Shaping an antibody Fv against cold shock protein CspA

How does an antibody engage a surface that is both aromatic and heavily charged? This site on bacterial CspA exposes rings on its strands, surrounds them with lysine-rich loops and has a polar helical stretch alongside.

Target: MHTERLTGMSMTGIVKFFNTEKGYGFIKPDDGGKDIFVHISAVQRSGLATLAEGQKLEYELEPDKRGKGPKAVNLAIRA

Starting Fv: VH: QVQLVQSGAEVKKPGSSVKVSCKASGGTFSKLTIGWVRQAPGQGLEWMGVIYSVIGMLDYPQRFQGRVTITADESTATAYMELRSLRSDDTAVYYCARSKDGGDLLQIFAYWGQGTLVTVSS VL: DIQMTQSPSSLSASVGDRVTITCRASDMIFSYLNWYQHKPGEAPKLLIYSASRLQTGVPSRFSGSGSGTDFTLTINNLQPEDFATYYCQQSDFDDSSFGGGTKVEIK

Co-folded model of the target and the binder:
Amino acid sequence: MHTERLTGMSMTGIVKFFNTEKGYGFIKPDDGGKDIFVHISAVQRSGLATLAEGQKLEYELEPDKRGKGPKAVNLAIRA
Amino acid sequence: QVQLVQSGAEVKKPGSSVKVSCKASGGTFSKLTIGWVRQAPGQGLEWMGVIYSVIGMLDYPQRFQGRVTITADESTATAYMELRSLRSDDTAVYYCARSKDGGDLLQIFAYWGQGTLVTVSS
Amino acid sequence: DIQMTQSPSSLSASVGDRVTITCRASDMIFSYLNWYQHKPGEAPKLLIYSASRLQTGVPSRFSGSGSGTDFTLTINNLQPEDFATYYCQQSDFDDSSFGGGTKVEIK
Repeated sequence: MHTERLTGMSMTGIVKFFNTEKGYGFIKPDDGGKDIFVHISAVQRSGLATLAEGQKLEYELEPDKRGKGPKAVNLAIRA
Repeated sequence: QVQLVQSGAEVKKPGSSVKVSCKASGGTFSKLTIGWVRQAPGQGLEWMGVIYSVIGMLDYPQRFQGRVTITADESTATAYMELRSLRSDDTAVYYCARSKDGGDLLQIFAYWGQGTLVTVSS
Repeated sequence: DIQMTQSPSSLSASVGDRVTITCRASDMIFSYLNWYQHKPGEAPKLLIYSASRLQTGVPSRFSGSGSGTDFTLTINNLQPEDFATYYCQQSDFDDSSFGGGTKVEIK
């Protein structure tokens, strides 16, 4: 069975903070929405070693499963 | 030094619920990652869920959705796991465990409670 | 969900032997894999974290290796206290799961 890639909203934002040792951080969305959680595993699955405060990102929201709330996936650094 | 002390053994009837407590010492609970793991007789370790107190989030396996509630009380440094609609195959030793670095989201279970035997029988 | 396939399910060995236990993840987990020792009547004990890092107080005869999807726990110079069941655990944020366990028995 093919696993369909979720058609996520492509969003942009800025890393609010990221703590590599604890494995997480938050992104402040450019559209002024609520801060978006991001885990280091999603960062590394995106081909990035870590994130740093102030980095500009493009990302997608992974749909909420089991009531956990949204999280950022498929991250890319942008200029 | 981090220590986790769990509530005592319980005997329950099918259809009832159980709430196991896990009291941490040596730190504040609001900054801890606490996982729950059980082992039924003759079975391996089974992850039941986690609470990430630092970010106020929790997770558990889909097969327990609707039956398990994982909570924490910062004021008493105590985490709880409640399992509802008990069946005989819920008979197990239930462990709480804390992640190695307080407040990390890595689920490296370096500290374990002593275990709580829950027996479900009629 | 990420499935952890652990092998063998059991093995027999003698004191002094070198034993190797493998764990395979159904999807990429990088180095987010931990190893535990579990004896009846006791809580599990962390041995190795982040694939290869030795936990404080664990003898150096234990070692871990691998990354990605294939991981190995090695016990050199097996001691009487090492007869136990060993579990791998992946520790992704969304989900965690344990391998089925490997029982190491006295030959």

All structures and effects here come from computation, not experiment. Numbering is sequential along each chain; HC and LC mark the antibody's heavy and light chains, and unprefixed residues belong to CspA. Each mutant is compared with the parent sequence, the best design so far.

Against the target, the LC p.Phe93Tyr form is predicted to perform on a par with the parent sequence. Both rings, in CDR-L3, pack against Phe37 and His39, and the hydroxyl finds no partner. Nearby, LC Asp94 loses a salt bridge to Lys68 but also an unfavorable approach to Glu62.

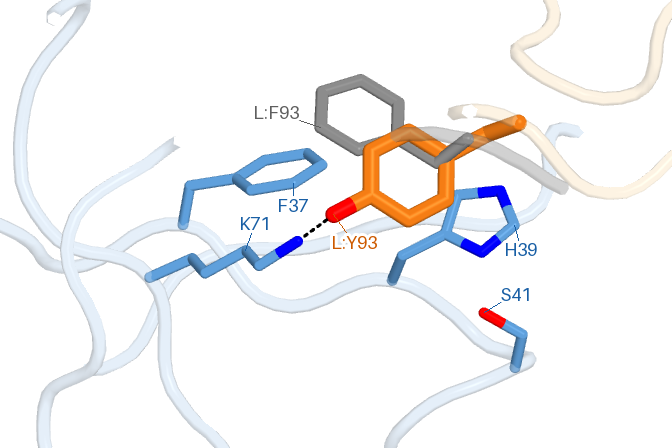
LC p.Phe93Tyr near Phe37 and His39, with the old side chain gray, the new one orange and target residues blue. Only one of the repeated predictions is pictured each time, with dashes for its possible hydrogen bonds; a bond that most other predictions lack is treated as absent in the text.

LC p.Asp92Ser yields a binder expected to grip just as firmly as the parent. The aspartate hydrogen-bonds to Ser41 and pairs with Arg45, whereas serine only grazes His39 and Arg45. The contacts do not explain why this loss is tolerated.

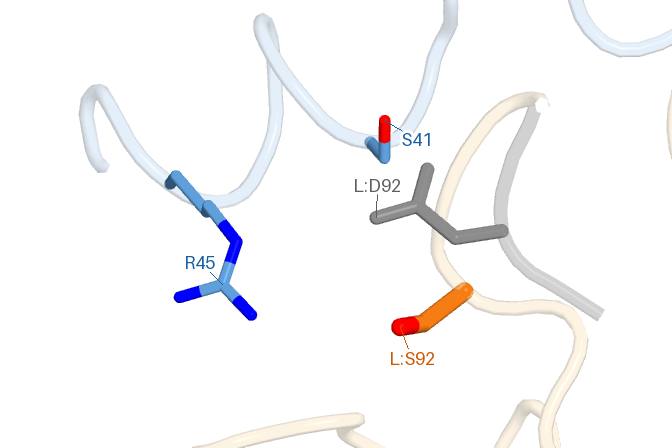
LC p.Asp92Ser beside Ser41 and Arg45.

Under LC p.Phe93Ile, the modelled interface becomes neither stronger nor weaker. Isoleucine takes over the packing on Phe37 and His39, so an aromatic ring seems unnecessary here.

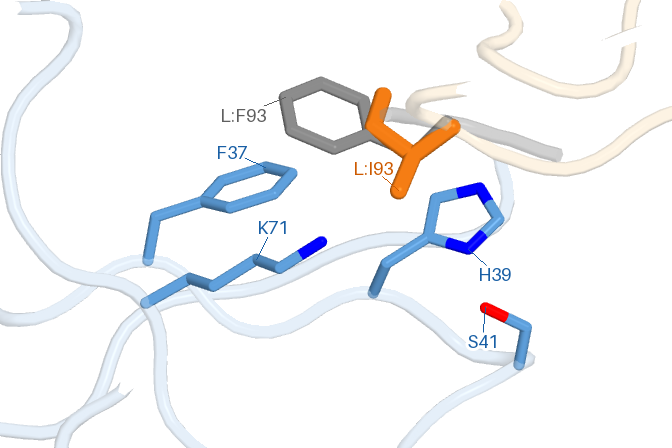
LC p.Phe93Ile with Phe37, His39, Ser41 and Lys71.

Judged against the parent, LC p.Phe93Leu confers no change in predicted binding. Leucine gives up Phe37 and merely brushes His39 and Ser41, suggesting that close packing here contributes little. None of the mutations so far is retained.

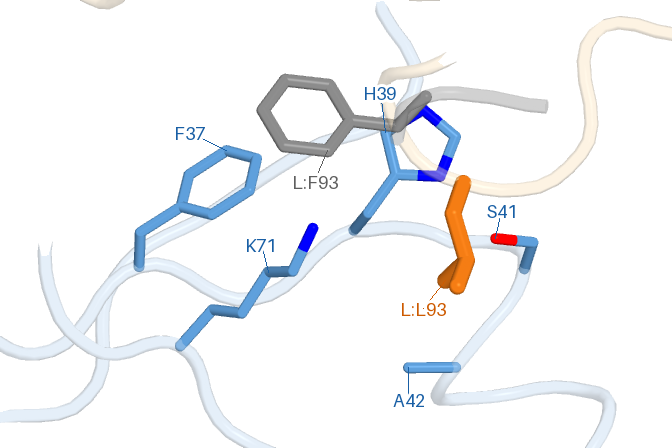
LC p.Phe93Leu with Phe37, His39 and Ser41.

The HC p.Gly56Asp/p.Gly103Thr form is predicted to outperform the parent. In CDR-H2, HC Gly56 has no steady contact, while aspartate forms a salt bridge with Lys68, which HC Asp59 and LC Asp94 relinquish. In CDR-H3, threonine turns a glancing contact with Lys22 and Tyr24 into a hydrogen bond to Lys22. Both suit the lysine-rich loops, but neither can be credited alone. The pair is carried forward.

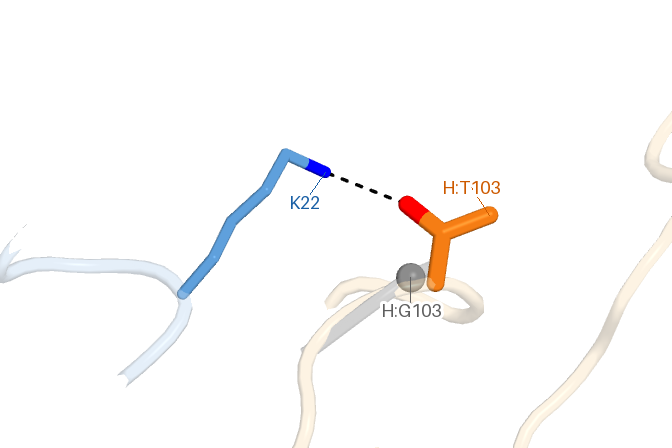
HC p.Gly103Thr beside Lys22.

LC p.Tyr32Phe yields a binder computed to hold the target more firmly than its parent. This CDR-L1 tyrosine hydrogen-bonds to Gln44 in the starting design, but by now only packs on Ile40 and Gln44. Phenylalanine packs on Ile40 and Ser41, and shedding an unpaired hydroxyl may let the ring settle against the helix. This mutant becomes the parent sequence.

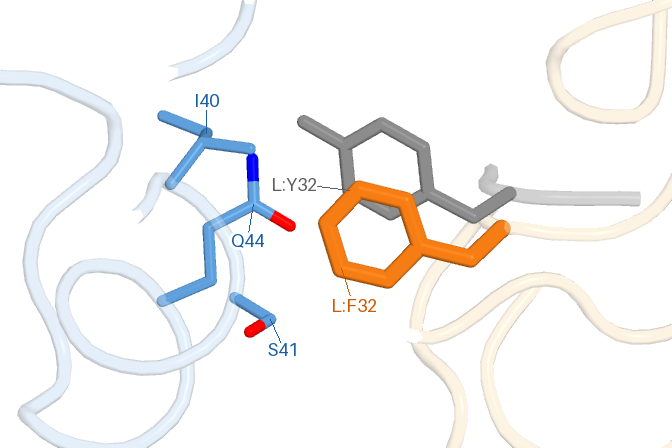
LC p.Tyr32Phe with Ile40, Ser41 and Gln44.

Under LC p.Asp94Tyr, the predicted interface becomes far weaker. The CDR-L3 aspartate forms a salt bridge with Lys71; tyrosine packs on that lysine and hydrogen-bonds to it, but evidently cannot stand in for the charge. HC Met57 also loses its packing on Lys68. The aspartate stays.

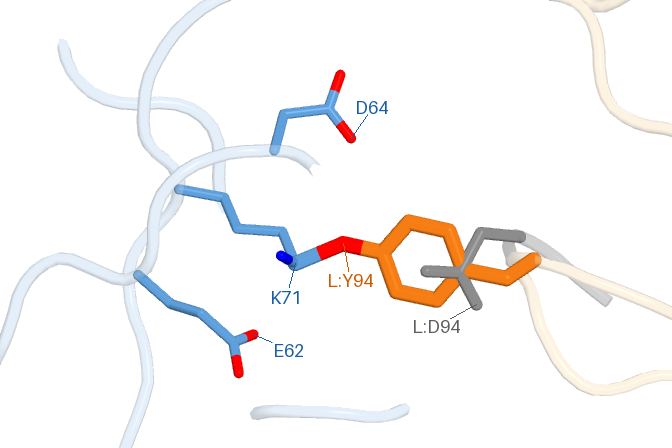
LC p.Asp94Tyr with Glu62, Asp64 and Lys71.

Judged against the parent, LC p.Arg53Ser/p.Asp94Arg confers diminished binding in the model. Serine in CDR-L2 abandons the arginine's salt bridge to Glu21. LC Arg94 trades the Lys71 bridge for one with Asp64, bringing positive charge close to Arg66 and Lys71. Repulsion is a plausible cause, though the mutations are not separated, and both are dropped.

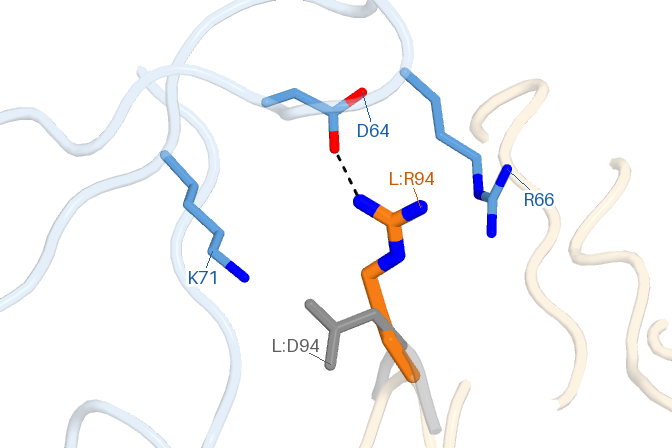
LC p.Asp94Arg among Asp64, Arg66 and Lys71.

The HC p.Asp59Thr form performs about as well as the parent in the calculation, and is not adopted. A salt bridge from CDR-H2 to Arg66 dwindles to a faint contact. Ion pairs with flexible loops often gain little over hydration, which may apply here.

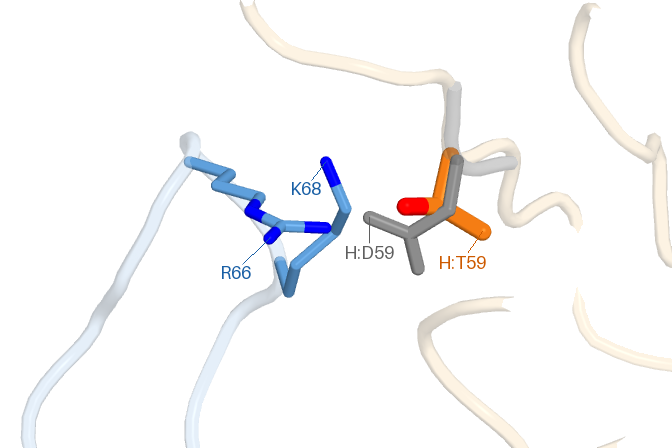
HC p.Asp59Thr near Arg66 and Lys68.

LC p.Asp92Tyr yields a binder with a much looser predicted grip than the parent's. Tyrosine packs on Ser41 and Arg45 and makes backbone-mediated hydrogen bonds with Ser41, but the Arg45 salt bridge is gone. Since serine also loses that bridge without penalty, albeit in an earlier parent, bulk against the helix is the likelier trouble. The mutation is discarded.

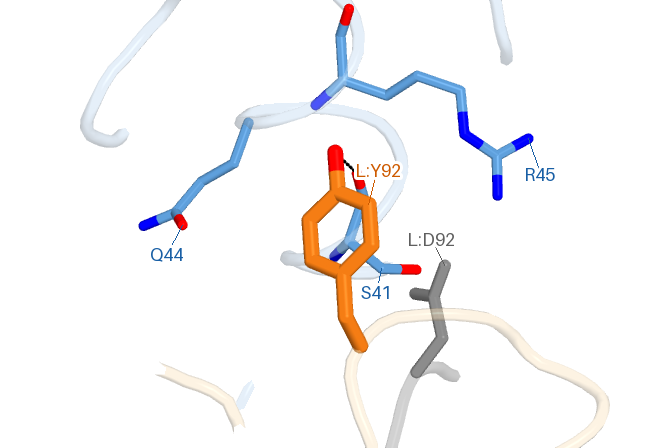
LC p.Asp92Tyr with Ser41, Gln44 and Arg45, the old binder overlaid on the new pose.

Under LC p.Arg53Ala, the computed interface is essentially as strong as before, and the parent stands. Alanine makes no steady contact, so the Glu21 salt bridge appears dispensable. That points to LC Arg94 as the liability in the earlier double mutant.

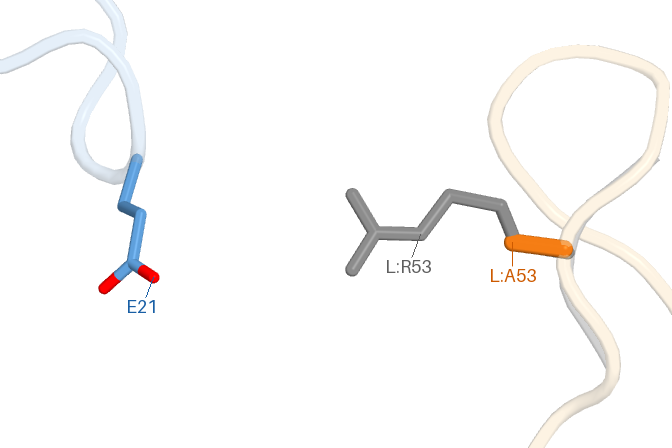
LC p.Arg53Ala near Glu21.

Judged against the parent, LC p.Phe32Trp confers improved predicted binding. Phenylalanine covers Ile40 and Ser41; tryptophan packs on Ser41 and Arg45 and hydrogen-bonds to Gln44. The indole offers a broad face and a donor that finds a partner, which probably outweighs HC Leu106 slipping off Lys22. This is the new parent sequence.

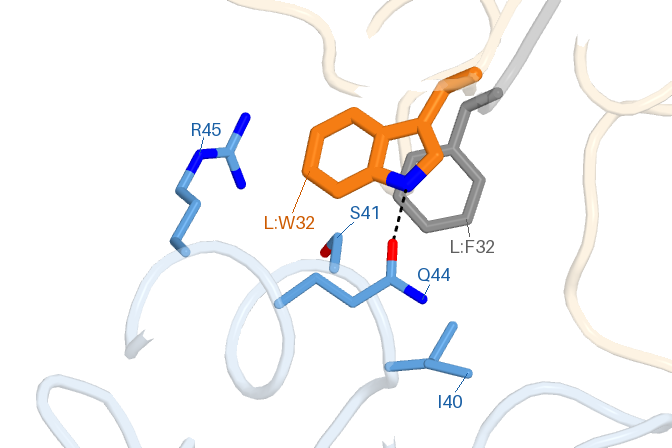
LC p.Phe32Trp with Ile40, Ser41, Gln44 and Arg45.

The LC p.Phe93Trp form is predicted to perform far worse than the parent. Tryptophan keeps the packing on Phe37 and His39 and reaches Lys71, so lost contact is no explanation. Given that smaller residues pass in the starting design, the indole may simply crowd this spot. Phenylalanine remains.

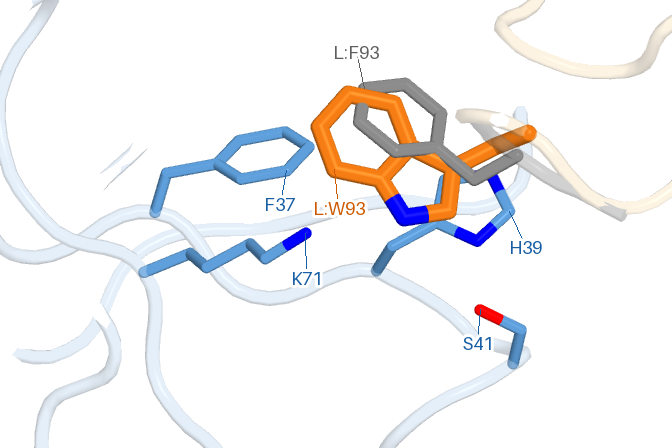
LC p.Phe93Trp with Phe37, His39 and Lys71.

LC p.Asp92Asn yields a binder expected to grip less firmly than the parent, and is set aside. The neutral amide scarcely reaches Ser41 or Arg45, losing both hydrogen bond and salt bridge. LC Trp32 also shifts from those residues onto Ile40. The aspartate may help seat the tryptophan, which could explain why serine is tolerated before that ring is present.

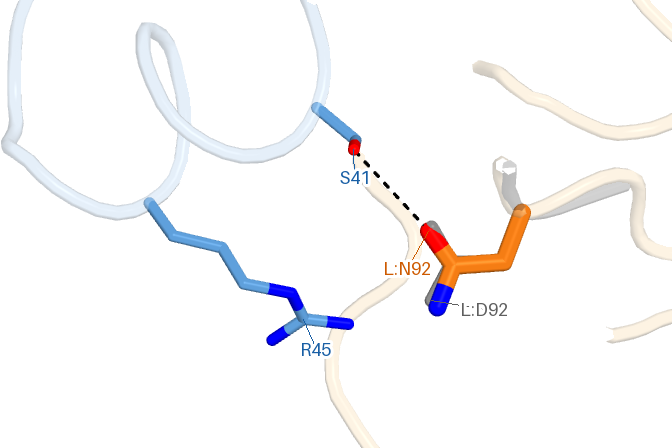
LC p.Asp92Asn beside Ser41 and Arg45.

Under HC p.Leu105Gly, the modelled interface becomes much weaker. Glycine preserves the backbone hydrogen bonds to Lys22 and His39 but cannot replace leucine's packing on Tyr24 and Phe37. HC Asp101, HC Thr103 and HC Asp104 lose their existing contacts with Lys22, though the last gains a salt bridge to it. Leucine seems both to cover the aromatic patch and to steady CDR-H3, and it is kept.

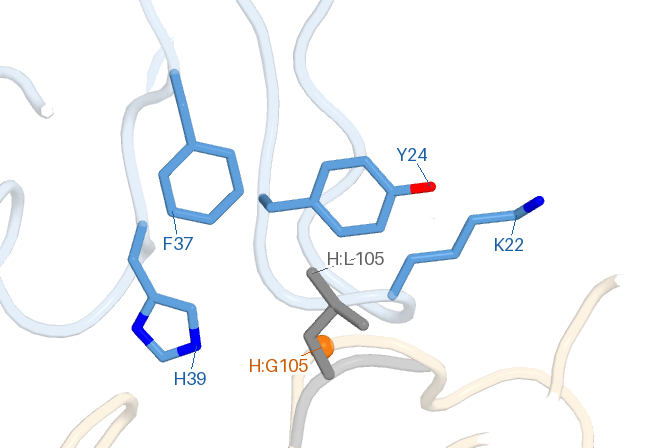
HC p.Leu105Gly with Lys22, Tyr24, Phe37 and His39.

Judged against the parent, LC p.Phe30Tyr leaves predicted binding unchanged and is not taken up. Either CDR-L1 ring lies on Gln44 and Arg45, and the hydroxyl adds no bond.

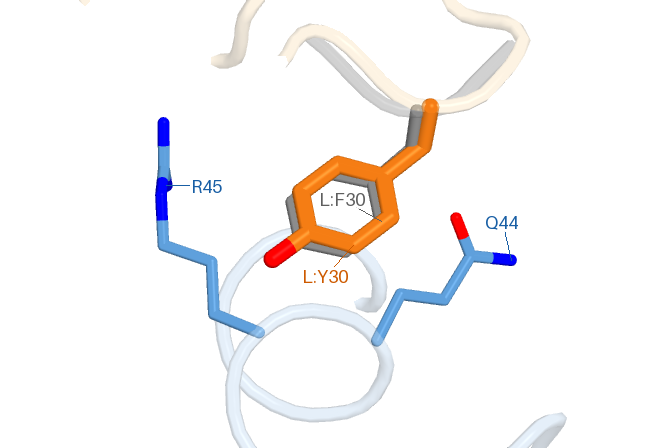
LC p.Phe30Tyr against Gln44 and Arg45.

The best design overall carries HC p.Gly56Asp/p.Gly103Thr and LC p.Tyr32Trp. It is predicted to bind far better than the starting Fv, with a confidently modelled interface, although the HC Asp56 bridge to Lys68 does not persist in it.

Final Fv: VH: QVQLVQSGAEVKKPGSSVKVSCKASGGTFSKLTIGWVRQAPGQGLEWMGVIYSVIDMLDYPQRFQGRVTITADESTATAYMELRSLRSDDTAVYYCARSKDGTDLLQIFAYWGQGTLVTVSS VL: DIQMTQSPSSLSASVGDRVTITCRASDMIFSWLNWYQHKPGEAPKLLIYSASRLQTGVPSRFSGSGSGTDFTLTINNLQPEDFATYYCQQSDFDDSSFGGGTKVEIK

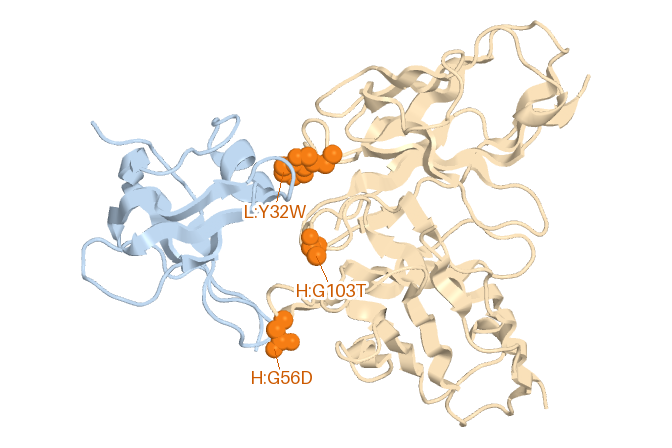
The final complex, with CspA pale blue, the Fv pale orange and side chains that differ from the start as orange spheres.

The predictions favor a hydrophobic anchor at HC Leu105 over Tyr24 and Phe37, with polar CDR-H3 neighbors around Lys22. Against the helix they favor a broad, hydrogen-bonding ring at LC 32, best supplied by tryptophan, alongside aspartate at LC 92 for Ser41 and Arg45. Lys71 calls for a negative charge at LC 94. LC 93 accepts a medium-sized hydrophobic residue and LC 30 either phenylalanine or tyrosine, while the salt bridges from HC 59 and LC 53 each appear optional. The changes to avoid are stripping the HC 105 side chain, placing tyrosine or asparagine at LC 92, enlarging LC 93 to tryptophan, and neutralizing or reversing the charge at LC 94.